Mutating an antibody Fv against RepB

The target is the putative initiator RepB protein from Neisseriaceae, possibly a single domain of it.

Target sequence (residues cited without a prefix): MEIEKRFTVYEIEQVAQLSSGYAMRLYEFFMQYFDKQTGKGWLEVSLVDLRFRFGLLPNEYARIGNFKTRVIDYSINEINKKTDLTATYEQRKNGRVITGFRFEFTRKQQQ

Starting Fv (heavy chain H: and light chain L:, each numbered sequentially): VH: QVQLVQSGAEVKKPGASVKVSCKASGYTSILSVINWMRQAPGQGLEWMGWIILGYGLTKYADKFQGRVTFTLDTSISTAYMELSRLRSDDTAVYYCARAVSLFDRFDYWGQGTLVTVSS VL: DVVMTQSPLSLPVTLGQPASISCRSSQSSQNYYLSNELHWYLQKPGQSPQLLIYKISNRASGVPDRFSGSGSGTDFTLKISRVEAEDVGVYYCMQTVIIPFTFGQGTKLEIK

Modelled complex:
Amino acid sequence: MEIEKRFTVYEIEQVAQLSSGYAMRLYEFFMQYFDKQTGKGWLEVSLVDLRFRFGLLPNEYARIGNFKTRVIDYSINEINKKTDLTATYEQRKNGRVITGFRFEFTRKQQQ
Amino acid sequence: QVQLVQSGAEVKKPGASVKVSCKASGYTSILSVINWMRQAPGQGLEWMGWIILGYGLTKYADKFQGRVTFTLDTSISTAYMELSRLRSDDTAVYYCARAVSLFDRFDYWGQGTLVTVSS
Amino acid sequence: DVVMTQSPLSLPVTLGQPASISCRSSQSSQNYYLSNELHWYLQKPGQSPQLLIYKISNRASGVPDRFSGSGSGTDFTLKISRVEAEDVGVYYCMQTVIIPFTFGQGTKLEIK
């Protein structure tokens, strides 16, 4: 499913700093769950749904380590370095199998 | 229907600057993005960066950082690319092209502007 | 930077014959997966590039159905089912997943 990209003025200023479309898609995803009053948000998502939201086919980055390194960790580093958010994540597992992720993100403290 | 019309060919000496214009007509979104590319004679295409219409936010490829500046005159729907400290290997056809959004295909291209840098 | 490698670089074709152009993405000598942000352009002689195929397999407006795109991951293919005289030019693949956006070297299609 192709997601049409619609940005508020604030969002465009942040995503324009990012170097990858994966980072942009993740930032947009976080902002859907961001609470403007508290300056915080969280998102729990299945591995299957997260891949789908990145536009990845089942065989693309199928090895979970590559998905984490090349897509998730890269995007989190970009968001943390270049945007108004700080984000972390924890893995969700069923036994040894990673089934999803829980992201937590907060607005950086202004000066 | 989007149409991009660029300024005419330029001949410059090494060390000079050049400013290429790209006039957009028919665009329908303030979020449209103008990307700049160049193509040296007989060679492939090279992305230089973008400017977001309506906001004037820019991104430059590292190779051109410090030498290129994109600007926008919204009153006449015109984007500009200025490249300074020209060298002979900057001789190329320079293109502007429109994308509907960031990280997207370029659906309309200007006709190109030949910039020749010779001593 | 993500490197887009096209093959062949020169493609002489007889009118009416099919043609196939491949494009592969890599970074630091390793495979680099493009989700679906792989696009194809045609630059006809003396003209600016024009969009042919976007997001792997979608034809741009006005592009004949003899053009098709396919592929996934790091390997992509543009096919022309029957080459016509108007198809002459240089074909480029391009990725828009990560800046700098990068183009393949180009494939020059000629009628022999």

All structures and binding outcomes here are computational predictions, and none has been measured.

Problem 1. What does H:K59Y+L:Y33D, in CDR-H2 and CDR-L1, do to the starting design, our initial reference?

Solution. The pair is expected to hurt binding greatly. In the reference, H:K59 hydrogen-bonds to the backbone of Q17, although it lies near the similarly charged K82, and L:Y33 rests against E60 and Y61. Tyrosine would relieve the repulsion but might lose the bond, while aspartate brings a negative charge toward E60. The variant cannot be placed reliably on the target, so neither explanation can be checked, and the reference stays.

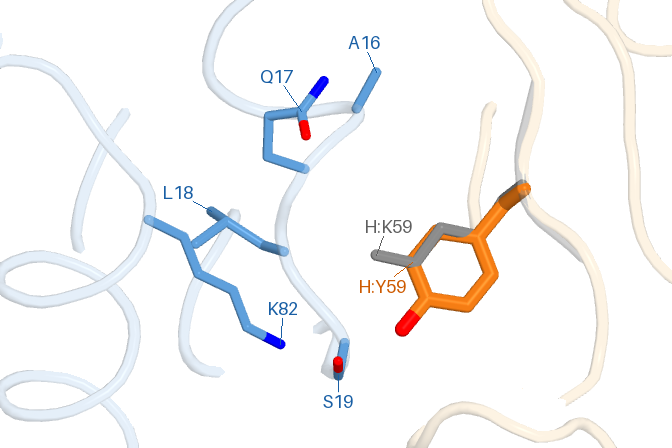
H:K59Y laid onto the reference pose near Q17, S19 and K82, with the old side chain gray, the new one orange and target residues blue. The close-ups each come from a single predicted structure, whose polar contacts are dashed; some don't hold up in repeat predictions, and the text doesn't count them.

Problem 2. How does H:K59T+H:F103Q+L:Y33L, spanning CDR-H2, CDR-H3 and CDR-L1, compare with the reference?

Solution. It is expected to hurt severely and is discarded. H:F103 normally lies across S19, S20, G21 and M24, where small residues and a methionine offer a plausible bed for a flat ring. Flexible, polar glutamine may fill that space poorly, and threonine may be too short to reach Q17. With no dependable model of this complex, the blame cannot be divided among the mutations.

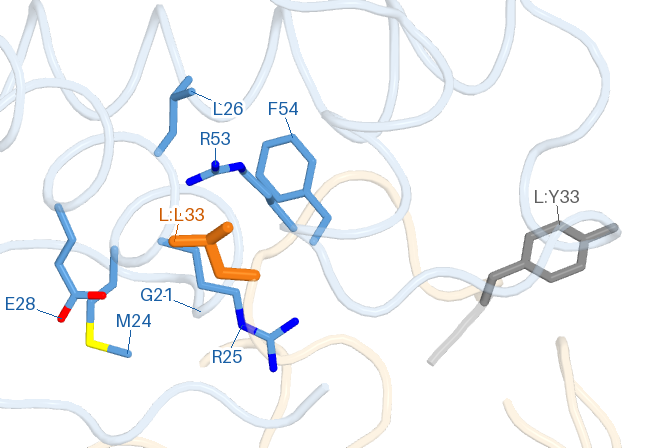
L:Y33L superimposed on the reference pose, with target residues including G21, M24, R25 and F54.

Problem 3. What follows from lengthening a CDR-L3 side chain with L:V97L?

Solution. Predicted binding is essentially unchanged, so valine stays. Both residues touch Y22 and form a main-chain hydrogen bond with G21, a bond that needs no particular side chain. Leucine adds packing against G21, but H:L31 leaves F7, H:L102 leaves M24, and the backbone of L:N31 loses its bond to R70. These changes may cancel out.

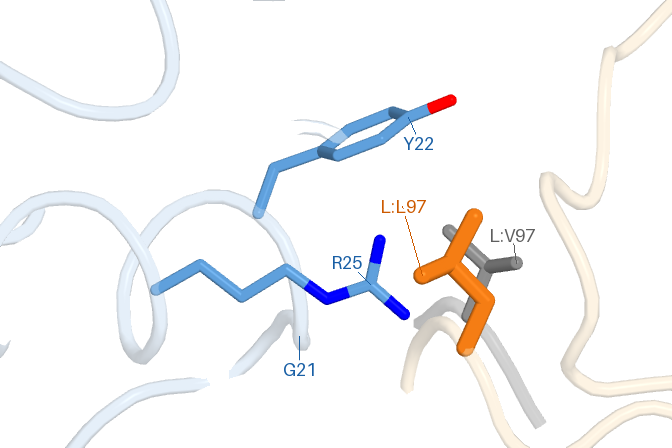
L:V97L beside target residues G21, Y22 and R25.

Problem 4. Does H:I30T, in CDR-H1, make a difference?

Solution. Yes, it is expected to help, and this variant becomes the reference. Neither isoleucine nor threonine keeps a consistent contact with the target, so the effect is probably indirect. Neighboring H:L31 shifts from F7 to E4, L:N36 gains a hydrogen bond to R25, and H:I52 comes away from I12. A smaller, more polar residue may let the loop settle differently, though the contacts give no clear cause.

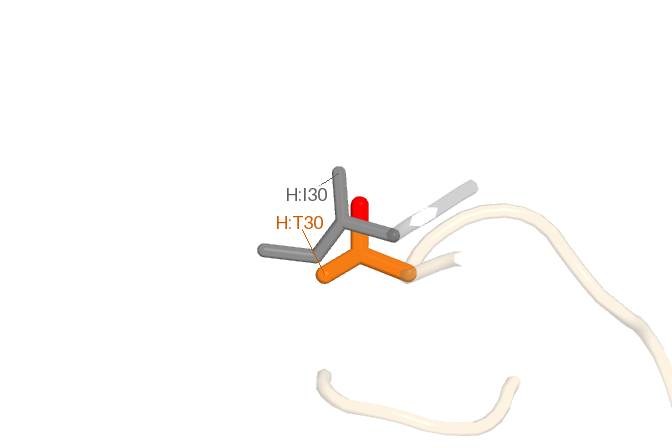
H:I30T, with no target residue close enough to be drawn.

Problem 5. What happens with H:Y55N+L:Q30A, which shortens side chains in CDR-H2 and CDR-L1?

Solution. This step is expected to hurt substantially and is not kept. The ring of H:Y55 covers V9 and I12, a hydrophobic patch on a target helix, whereas asparagine only grazes I12 and E13. H:L102 also loses contact with M24. Since L:Q30 and its replacement both merely brush R70, losing the ring is the likelier cause, although the pair does not isolate it.

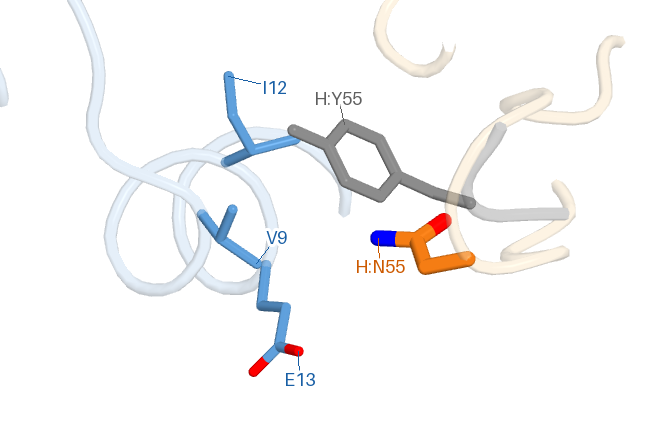
H:Y55N next to target residues V9, I12 and E13.

Problem 6. How does the design fare with H:L57E in CDR-H2 and L:Q27S+L:Y33G in CDR-L1?

Solution. Together they are expected to hurt badly, and the reference holds. Beforehand, H:L57 sits against E13 and A16, L:Q27 skims R70, and L:Y33 leans on E60 and Y61 while its backbone bonds to Y22. Glutamate could repel E13, and glycine removes a ring and may loosen its loop. Both ideas are conjecture, since the variant finds no convincing binding position.

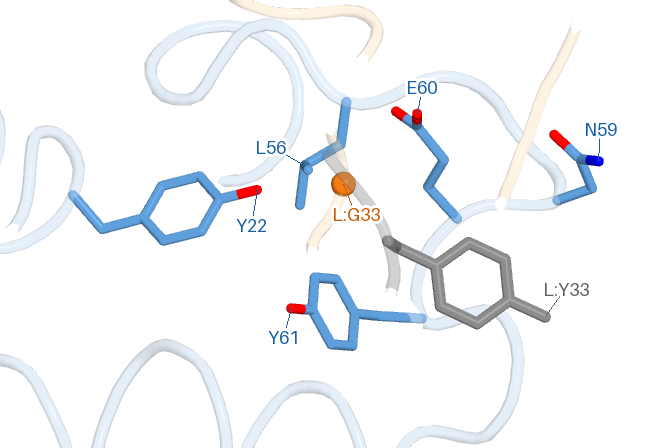
L:Y33G with target residues including Y22, E60 and Y61.

Problem 7. What is the effect of H:L31S+L:I99V, in CDR-H1 and CDR-L3?

Solution. These mutations are expected to help, and both enter the reference. H:S31 retains the contact with E4, and L:V99 preserves both the packing and the main-chain bond with S19. The gains appear elsewhere: H:T30 and H:Y55 now hydrogen-bond to E4, and H:L57 reaches I12. Small, polar serine may make room for these hydroxyl groups around the glutamate, but valine could also contribute.

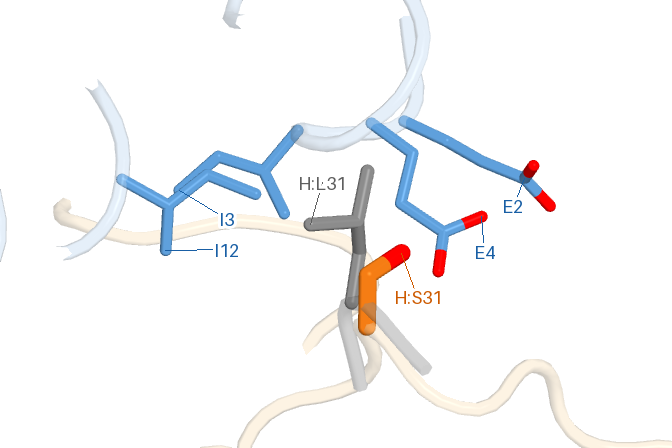
H:L31S among target residues E2, I3, E4 and I12.

Problem 8. What comes of adding a positive charge to CDR-H1 with H:S29R?

Solution. Little change in binding is expected, and the mutation is left out. Serine hardly reaches E2, while arginine lies against it and forms a salt bridge. However, the hydrogen bonds from H:T30 to E4 and from the L:S35 backbone to Y22 disappear. Those losses, or the cost of immobilizing a long charged side chain, may offset the attraction.

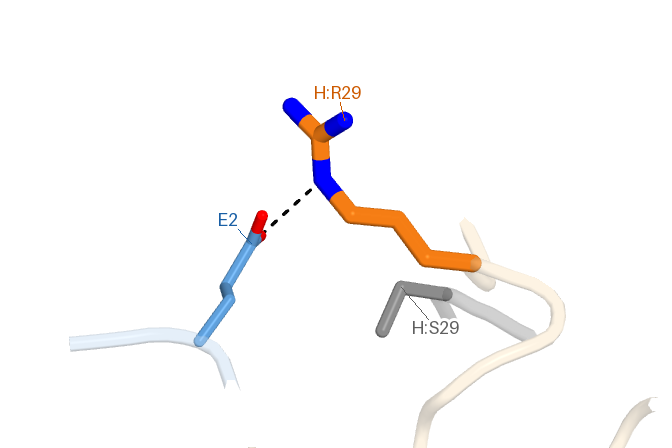
H:S29R beside target residue E2.

Problem 9. Where does L:N31G+L:Y33D+L:V97L, in CDR-L1 and CDR-L3, leave the design?

Solution. The combination is expected to be roughly neutral, so the reference is unchanged. L:G31 turns a glancing contact with R70 into a backbone hydrogen bond. L:D33 keeps the contact with E60 and trades a backbone bond to Y22 for packing and hydrogen bonds with Y61, while L:L97 again adds packing against G21. Elsewhere H:S31 gains I3, L:I98 loses Y74, and L:S35 loses its backbone bond to Y22.

Aspartate is thus tolerated in place of L:Y33 in this setting. That casts suspicion on H:K59Y in step 1, although the surrounding sequences differ.

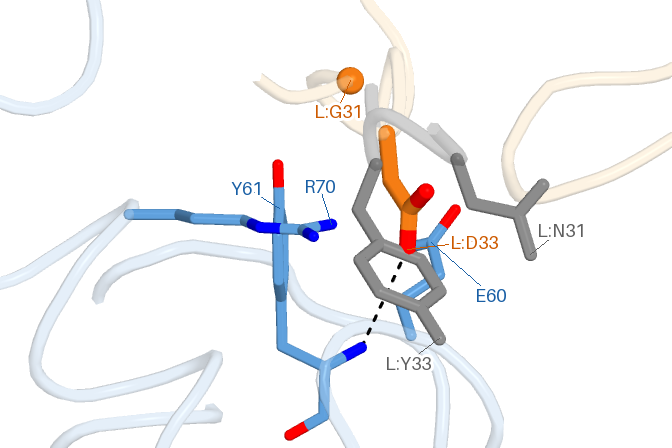
L:Y33D and L:N31G with target residues E60, Y61 and R70.

Problem 10. How does enlarging two CDR-H3 residues, through H:S101I+H:F103Y, play out?

Solution. It is expected to hurt a great deal, and neither mutation is retained. H:S101 lies at the fringe of M1, I3 and R6, where branched isoleucine might not fit. H:F103 occupies its patch around S19 and M24, where an added hydroxyl might be crowded or buried without a partner. The variant's placement is too uncertain to distinguish these possibilities.

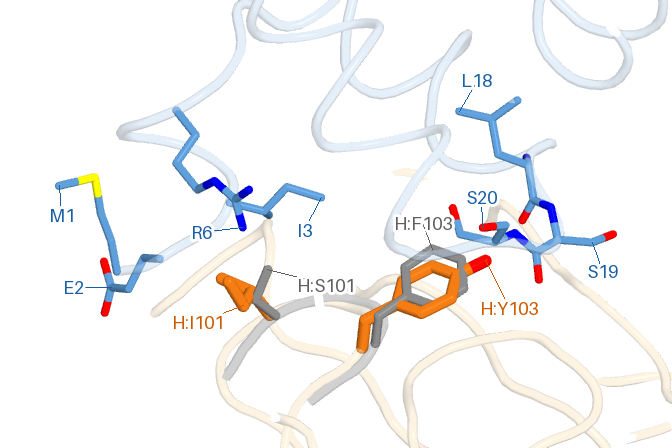
H:F103Y and H:S101I overlaid on the reference pose, with target residues including M1, I3, R6, S19 and S20.

Problem 11. What should we expect from L:N31F+L:S35I+L:T96S, in CDR-L1 and CDR-L3?

Solution. The set is expected to help and is carried forward as the reference. Like the asparagine before it, L:F31 only brushes R70, now along with F67. L:I35 keeps just a light touch on Y22, giving up serine's closer packing and the hydrogen bonds to Y22 and G55. Neither L:T96 nor L:S96 engages the target steadily.

Framework residue L:S72 gains contact with E60, but the bonds from H:Y55 to E4, H:K59 to S19 and L:Q30 to R70 vanish. These contacts do not explain the improvement, and no single mutation can be credited.

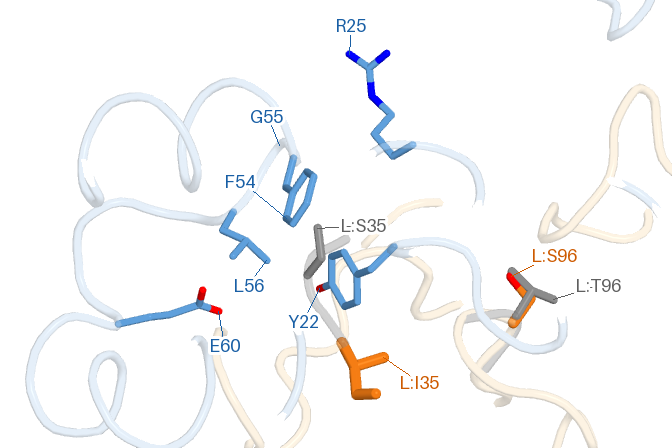
L:S35I and L:T96S with target residues including Y22, R25, G55 and E60.

Problem 12. What results from H:F103S+L:N36F, which removes a ring from CDR-H3 and adds one to CDR-L1?

Solution. The exchange is expected to hurt sharply and is dropped. Serine is probably too small to cover the surface under H:F103, and phenylalanine cannot reproduce the side-chain hydrogen bond from L:N36 to the backbone of F54. Either loss could matter, and no trustworthy structure emerges to separate them.

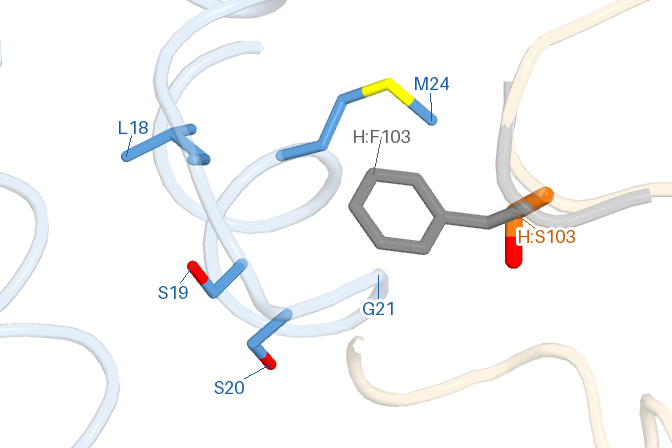
H:F103S placed on the reference pose beside L18, S19, S20, G21 and M24.

Problem 13. How does the design respond to L:I35G+L:N36T in CDR-L1?

Solution. Predicted binding stays about level, and the reference stands. L:G35 lightly touches G55, L56 and E60 as well as Y22, while L:T36 loses the bond to F54 and only skims R25 and G55. In possible compensation, H:K59 and L:Q30 regain their bonds to S19 and R70, and L:Y33 replaces L:S72 against E60. The F54 bond appears dispensable, so step 12 more likely reflects the missing H:F103 ring or the bulk of L:F36.

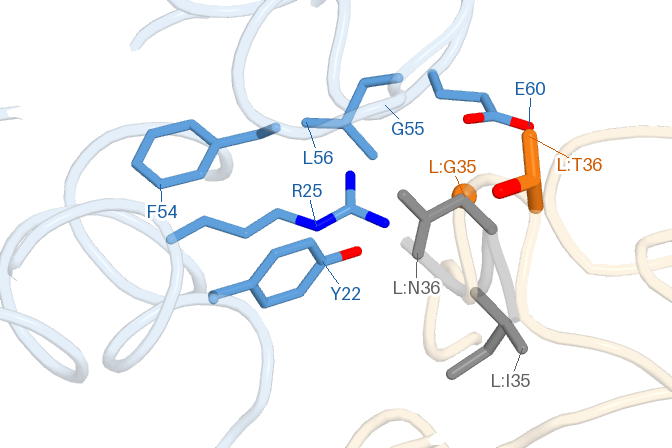
L:I35G and L:N36T with target residues including Y22, R25, F54 and G55.

Problem 14. What does L:I35G do by itself?

Solution. It is expected neither to help nor to hurt appreciably, so isoleucine remains. Glycine again replaces a faint contact with Y22 by faint contacts with Y22, G55, L56 and E60. H:Y55 bonds to E4, L:Q30 bonds to R70 and L:Y33 meets E60, while L:S72 leaves E60 and L:I98 leaves S20. The isoleucine side chain itself therefore seems to contribute little.

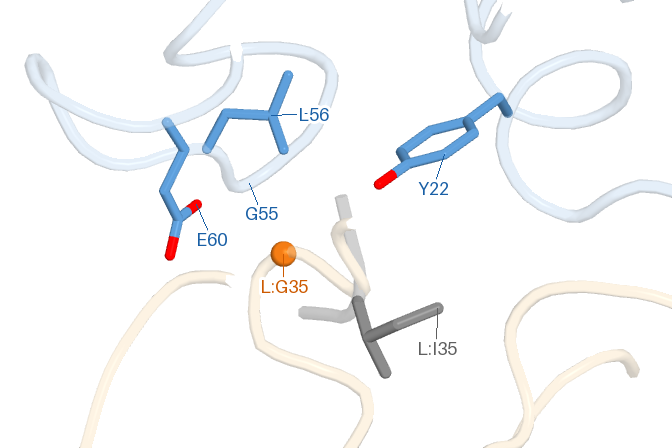
L:I35G near target residues Y22, G55, L56 and E60.

The best design overall comes from step 11 and carries H:I30T+H:L31S+L:N31F+L:S35I+L:T96S+L:I99V. Together these mutations are expected to help greatly relative to the start, though confidence in the modelled interface is moderate.

Final sequence: VH: QVQLVQSGAEVKKPGASVKVSCKASGYTSTSSVINWMRQAPGQGLEWMGWIILGYGLTKYADKFQGRVTFTLDTSISTAYMELSRLRSDDTAVYYCARAVSLFDRFDYWGQGTLVTVSS VL: DVVMTQSPLSLPVTLGQPASISCRSSQSSQFYYLINELHWYLQKPGQSPQLLIYKISNRASGVPDRFSGSGSGTDFTLKISRVEAEDVGVYYCMQSVIVPFTFGQGTKLEIK

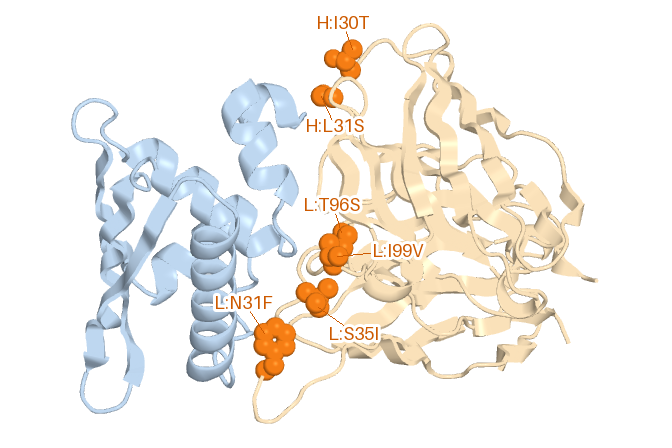
The whole final complex, with the target pale blue, the binder pale orange and side chains that differ from the start as orange spheres.

For this target, the predictions favor a hydrophobic heavy-chain core: aromatic H:Y55 on V9 and I12, aliphatic H:L57 on I12, E13 and A16, H:L102 among I3, V15, A16 and M24, and the plain ring of H:F103 across S19, S20, G21 and M24. Near E4 they favor small polar residues, as in H:T30 and H:S31. They also favor keeping H:K59, whose long side chain reaches the backbone of Q17.

On the light chain, the models rely on main-chain bonds from L:V97 to G21, L:V99 to S19 and framework L:G73 to E60. Aliphatic side chains suit those two CDR-L3 positions, while CDR-L1 accepts more variety, and an extra salt bridge to E2 brings no predicted gain. The predictions argue against replacing H:F103 or H:K59, shrinking H:Y55, or putting an acid in place of H:L57, with the caution that each of these changes is tested only alongside others.